Engineer: The target is a bacterial DUF4365 domain-containing protein: MDTSQLEHIAEDHICSRLQQHGILVAKPKFDILGTDLLAFTDMKDGIKFCRIQSKGRSLLSSASSNVTIAKNHVSSGFIVFLYLVFCESDQRLYVFFESDIQQWSTNSKQKEYKLSISATTAKENLKHYEYDASKGKLIKAVIANAEASGEFHRLIYGCVSATLPPMVGAAFGTVINQND

The starting minibinder is: HRRENRQFWRRFNDEFQDVMDDYEARMAAAKADPGASRATFRQIGRDFHTSLRALLRKYLRLWPELRARQARQ

In silico complex, binder last:
């Protein structure tokens, strides 16, 4: 199963897990800043969300793999999920927040974070990142704290607004990040 | 229950795409219109925000209703 198929399977798992916490998950039509999914939860202070990138990897036929994330995609409102297939009967979902991703190694050009994955050590090395209900609560906290301060909020609506006069783009971003 | 939850997510996403598509279409039309003003673009943005808020409120309300029904089964 290729990485694209695994990433779509991972998206289904992510949506299922986050819905258990009352988190709505949307798949945007276009890929901006490595965003595969948007997650929403709270309406009292306006629209708040975080960005999710879904990664899928298989260790069935390979003893190792890696995940790379562009440094400019990473912010406090950004989360990486990793769906990892160890064997036909053993697949696991891992979640990494900004501070977790920032601990990853950097490639020689220093434009990417890289996580190296070994089939024999991954379960022990990644055990603290395995998704469980406590991680869903942390994701809700990430969304709740993603007011107007999230760079991704400005860039998503700024990218849609990047083809607008600057005053309109700023007003649109303000509406998204402020109470109506 | 898994099938119902997947259908819920799919319905939410279909409506989300409709809101995004409407916004993009209105923005494209306004950019092509030499008569469009800054007020035109601001109104498109306000309408998008209103539509997105309404959509999110709808589905944030529908989810616990679905879960309560499933729990009674």
């Amino acid at each position: 199963m290729d990485t694209s198929q695994l990433e779509h399977i991972a998206e289904d798992h992510i949506c299922s897990r986050l819905q258990q916490h009352g988190i709505l998950v949307a798949k945007p039509k276009f890929d901006i800043l490595g965003t595969d999914l948007l997650a929403f939860t709270d309406m009292k202070d306006g629209i708040k969300f975080c960005r999710i990138q879904s990664k899928g990897r298989s260790l069935l036929s390979s003893a190792s793999s890696n995940v790379t994330i562009a440094k400019n995609h990473v912010s406090s409102g950004f989360i990486v999920f990793l769906y990892l297939v160890f064997c036909e009967s053993d697949q696991r979902l891992y979640v990494f927040f900004e501070s977790d991703i920032q601990q990853w190694s950097t490639n020689s050009k220093q434009k990417e974070y890289k996580l190296s994955i070994s089939a024999t050590t991954a379960k022990e090395n990644l055990k603290h990142y395995e998704y469980d209900a406590s991680k869903g609560k942390l994701i809700k906290a990430v969304i709740a704290n993603a007011e107007a301060s999230g760079e991704f909020h400005r860039l998503i609506y700024g990218c849609v607004s990047a083809t607008l006069p600057p005053m309109v783009g700023a007003a649109f971003g303000t509406v998204i990040n402020q109470n109506d | 229950h898994r099938r119902e939850n997947r259908q819920f997510w799919r319905r939410f996403n279909d409506e989300f795409q409709d809101v995004m598509d409407d916004y993009e279409a209105r923005m494209a039309a306004a950019k092509a219109d030499p008569g469009a003003s800054r007020a035109t673009f601001r109104q498109i943005g306000r309408d998008f925000h209103t539509s997105l808020r309404a959509l999110l409120r709808k589905y944030l309300r529908l989810w616990p209703e679905l879960r309560a029904r499933q729990a009674r089964q």

Analyst: Every structure and outcome here comes from computational prediction, with nothing measured in a lab.

Engineer: What does F12L, in the binder's first helix, do?

Analyst: It is predicted to destabilize the complex greatly. F12 lies against the target's strand residues L24, V25 and A26. Leucine loses V25, and the binder also loses N13's hydrogen bond to that residue's backbone and F16's contact with target F40. The broad ring probably helps seat its neighbors.

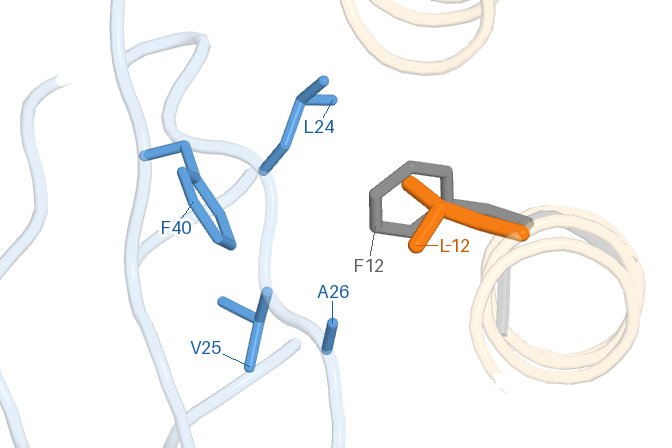
F12L beside target L24, V25, A26 and F40, with the old side chain gray, the new one orange and target residues blue. Dashes in these pictures mark polar contacts in a single prediction; some don't hold up in repeat predictions, and the text doesn't count them.

Engineer: And L60F, in the second helix?

Analyst: That is computed to be favorable, and becomes the best design so far. Leucine touches target L24, T41 and M43; phenylalanine gives up M43 but adds F40 and D42. The larger ring seems to cover these strand residues more fully.

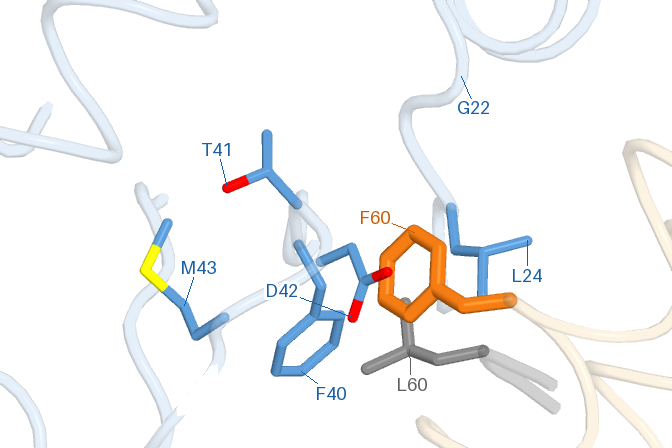
L60F with target L24, F40, T41, D42 and M43.

Engineer: With F60 carried forward, how does F12D/E24Y/K31S/L56A fare?

Analyst: It is a far poorer predicted binder, with no reliable placement on the target. F12D puts a charge where the ring met target L24, V25 and A26, while L56A shortens a side chain that reached target F40 and I47. Either could be costly, but their effects aren't separated from the others.

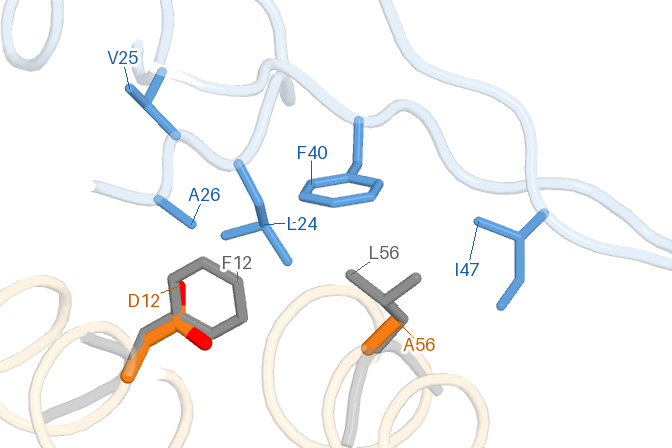
F12D and L56A overlaid on the earlier pose, with target L24, V25, A26, F40 and I47.

Engineer: What about N13D/D21E/R46A/L56N?

Analyst: Expect it to hurt badly. N56 hydrogen-bonds to the target's T41 backbone but abandons leucine's nonpolar contacts with F40 and I47, plausibly a poor trade. D13 keeps the bond to target K27's backbone but loses the one to V25, and E21, though still acidic, loses the salt bridge to target K29.

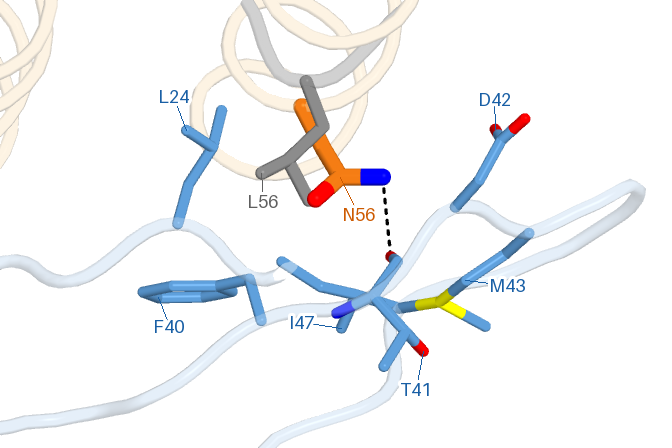
L56N with target F40, T41 and I47.

Engineer: How does F12Y/D21P/H49F/F60L compare?

Analyst: It is computed to be highly unfavorable, and its binding geometry is uncertain. It removes the F60 ring and replaces D21, the partner of target K29, with a proline that may distort the first helix. Those are reasonable suspects, though the other substitutions may contribute.

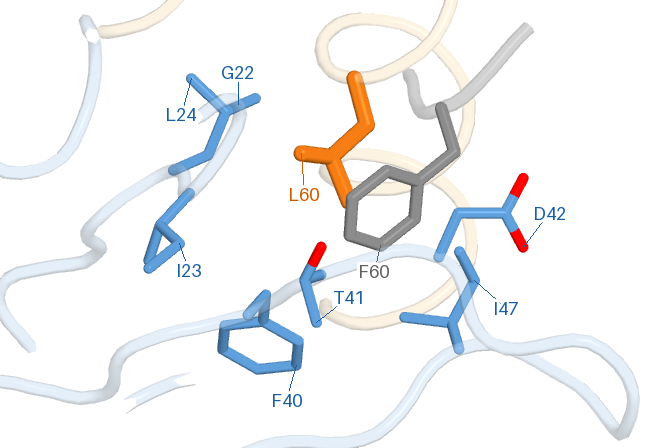
F60L with target L24, F40, T41 and D42.

Engineer: What happens with F12I/F16D/Q17S/W63H?

Analyst: This candidate is predicted to destabilize the complex severely, leaving no trustworthy pose. Binder F12 and F16 had covered the target from L24 to P28, while Q17 and W63 bonded to the backbones of target K27 and Q19. Removing both phenylalanines probably strips away much of the nonpolar contact.

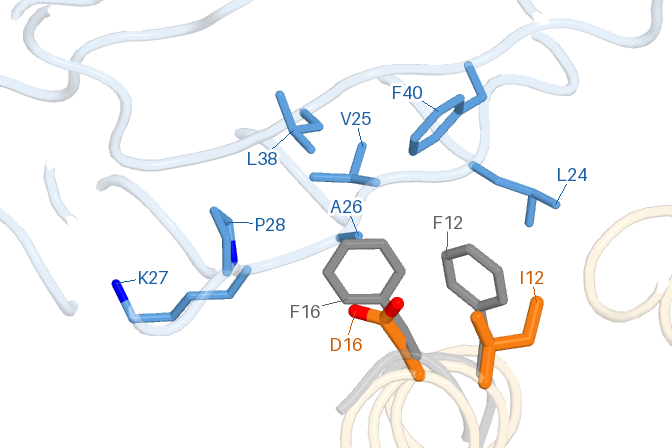
F16D and F12I overlaid on the earlier pose, with target L24 through P28 and F40.

Engineer: And D21S/F48I/L56F/R57K?

Analyst: It is a much poorer predicted binder, and cannot be placed with confidence. Serine cannot keep the salt bridge to target K29, isoleucine replaces a ring that met target F152 and I156, and phenylalanine might crowd leucine's place by target F40 and I47. Which matters most is unresolved.

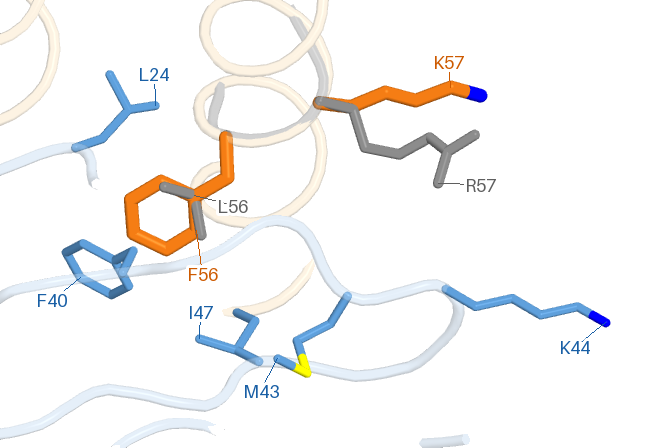
L56F and R57K overlaid on the earlier pose, with target F40, M43, K44 and I47.

Engineer: What does F16Y/D21L/R42E/R53H give?

Analyst: It is expected to hurt. Of F16's target partners, A26, K27, P28 and F40, tyrosine retains only A26. L21 loses the salt bridge to target K29, although binder E24 forms one instead. H53 keeps arginine's bond to the target's K44 backbone and its contact with I47, so the first helix looks the likelier source of trouble.

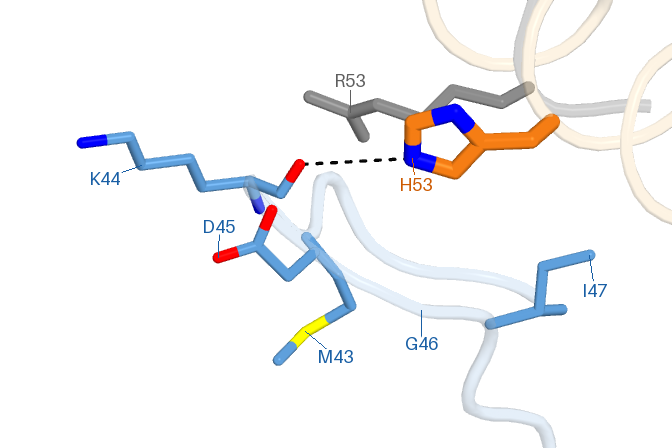
R53H with target K44, D45, G46 and I47.

Engineer: How about R46T/F48L/F60Y/W63H, all in the second helix?

Analyst: The combination is computed to be very unfavorable. L48 only grazes target F152 and I156, and Y60 keeps target D42 while losing L24, F40 and T41. T46 gains target V175, and H63 preserves the backbone bond to target Q19, but these apparently cannot offset the lost aromatic packing.

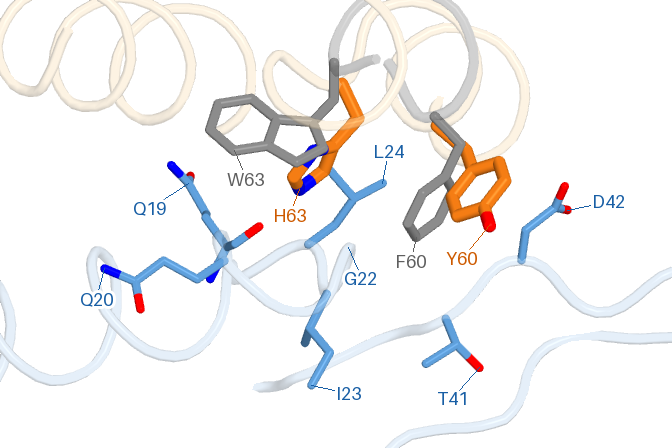
F60Y and W63H with target Q19, G22, L24, T41 and D42.

Engineer: What does F16L do alone?

Analyst: It is predicted to destabilize the complex sharply. Leucine still touches target A26 but no longer K27, P28 or F40. Tyrosine showed the same narrowing, which suggests that this site suits phenylalanine's particular shape, beyond simply being nonpolar or aromatic.

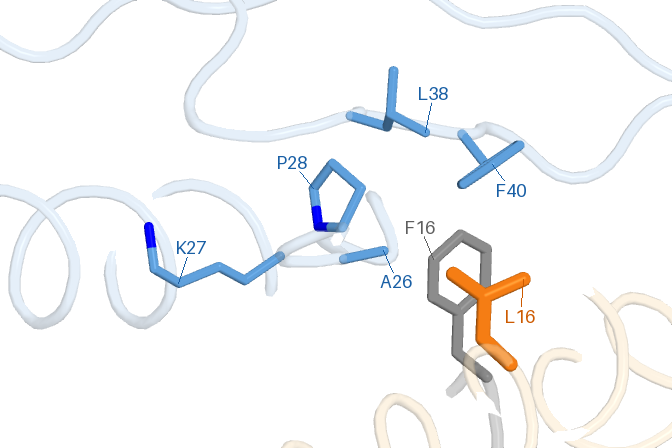
F16L with target A26, K27, P28 and F40.

Engineer: And F8Y/W9L/Y23I/F48V?

Analyst: It is computed to be roughly neutral, and isn't carried forward. Y8 still meets target L24, and L9 keeps target C15 without tryptophan's bond to the V25 backbone. I23 and V48 lose their predecessors' packing against target I156, and V48 also loses target F152. The contacts don't explain why this costs so little.

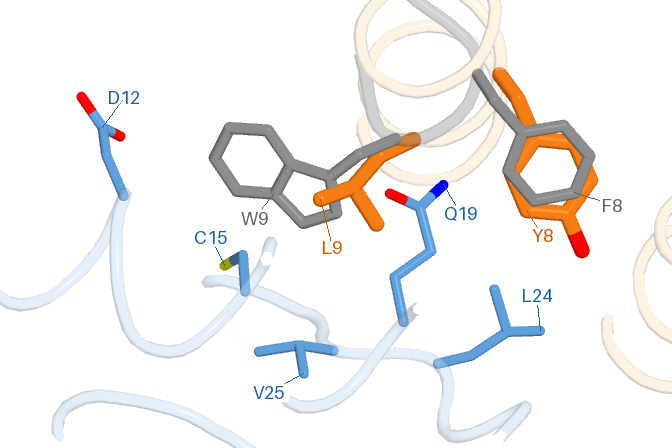
W9L and F8Y with target C15, L24 and V25.

Engineer: What about F60Y by itself?

Analyst: That makes a poorer predicted binder. Tyrosine adds hydrogen bonds to the backbones of target G22, L24, F40 and T41, yet loses packing against F40, and binder K31 and W63 lose their bonds to the target backbone. The new bonds may not repay the cost of taking a hydroxyl out of water.

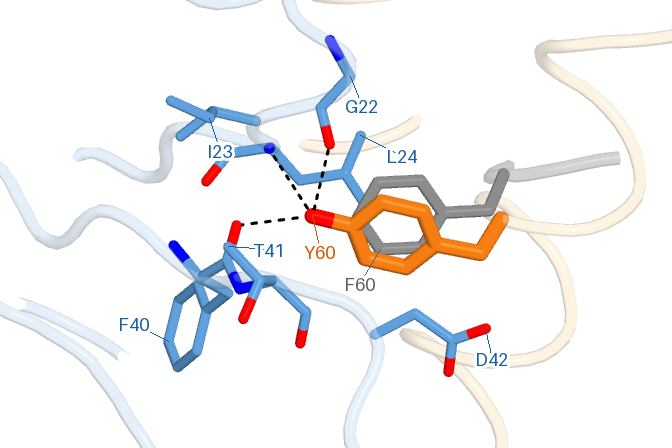
F60Y with target G22, L24, F40, T41 and D42.

Engineer: How does W9Q/M20E/E24F/H49D fare?

Analyst: It is predicted to stabilize the complex, so these substitutions join L60F in the best design so far. The binder shifts on the target. Where M20 touched only target F30, E20 also reaches P28, K29 and Y157, hydrogen-bonding to Y157 and the K29 backbone. F24 rests against target F30 and Y157, whereas glutamate just brushed F30.

In the second helix, H49 touched target I47. D49 instead meets target E151, F152 and H153, bonding to the backbones of the latter two and to H153's side chain. A carboxylate plausibly suits backbone amides at the start of that target helix. Back in the first helix, Q9 preserves tryptophan's contact with target C15 and bond to V25. This candidate alone cannot apportion the credit.

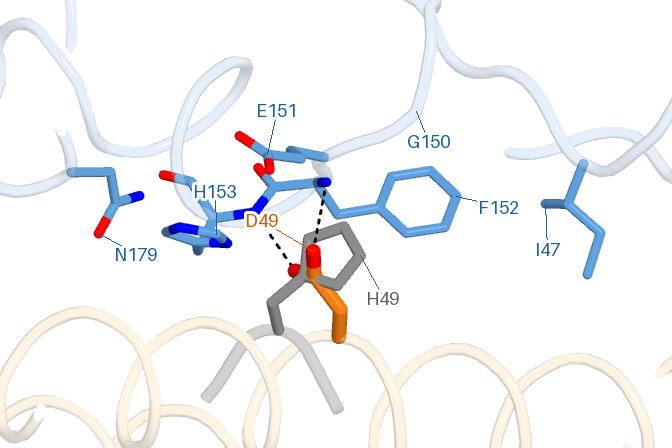
H49D with target I47, E151, F152 and H153.

Engineer: On that design, what does F16K/F41N/F48L/R57F do?

Analyst: It is expected to hurt greatly, and no dependable pose emerges. Lysine brings a charge to where F16 met target A26, P28 and L38, and leucine replaces a ring lying against target F152, H153 and Y157. Binder F41 and R57 had little target contact, so their replacement seems less likely to be responsible.

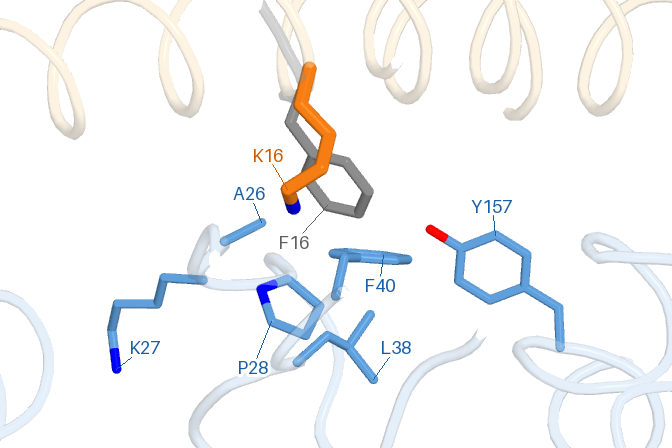
F16K overlaid on the earlier pose, with target A26, P28 and L38.

Engineer: And E20M, restoring the starting residue?

Analyst: It is computed to be unfavorable. The pose shifts, and methionine touches target K29, F30 and I156 but lacks glutamate's hydrogen bonds to Y157 and the K29 backbone. Binder F16 also loses target P28, and binder F24 loses target Y157. This isolates a contribution from E20, whose bonds may hold the neighboring rings in register.

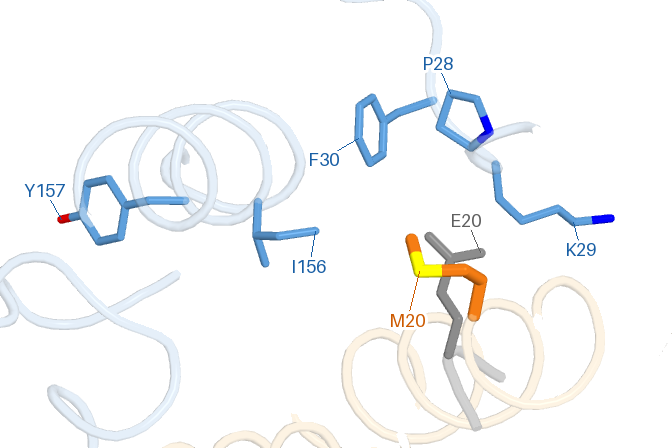
E20M with target P28, K29, F30, I156 and Y157.

Engineer: Which design is best overall?

Analyst: The one carrying W9Q/M20E/E24F/H49D/L60F, a far better predicted binder than the start, with a confidently modelled interface: HRRENRQFQRRFNDEFQDVEDDYFARMAAAKADPGASRATFRQIGRDFDTSLRALLRKYFRLWPELRARQARQ

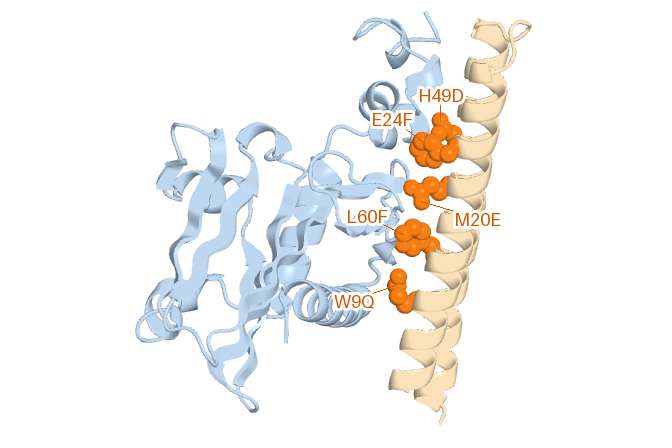
The whole final complex, with the target pale blue, the binder pale orange and side chains that differ from the start as orange spheres.

Engineer: What does this target want from a binder?

Analyst: The predictions favor phenylalanine at binder positions 12, 16 and 60, covering the target surface around L24, A26, P28 and F40, and glutamate at 20, bonding to target Y157 and the K29 backbone. Single substitutions support each of these.

Less certainly, since they changed only in groups, the predictions favor binder D49 against target F152 and H153, F24 against target F30 and Y157, L56 against target F40 and I47, and D21 paired with target K29. Binder N13 and Q17 supply polar groups to the target's K27 backbone, while positions 8 and 9 appear more tolerant.

The predictions argue against leucine at binder positions 12, 16 or 60, tyrosine at 60 and methionine at 20, and probably against charges at 12 or 16 and a small or polar residue at 56. On the target's nonpolar strand surface, they favor keeping close packing over trading it for extra hydrogen bonds.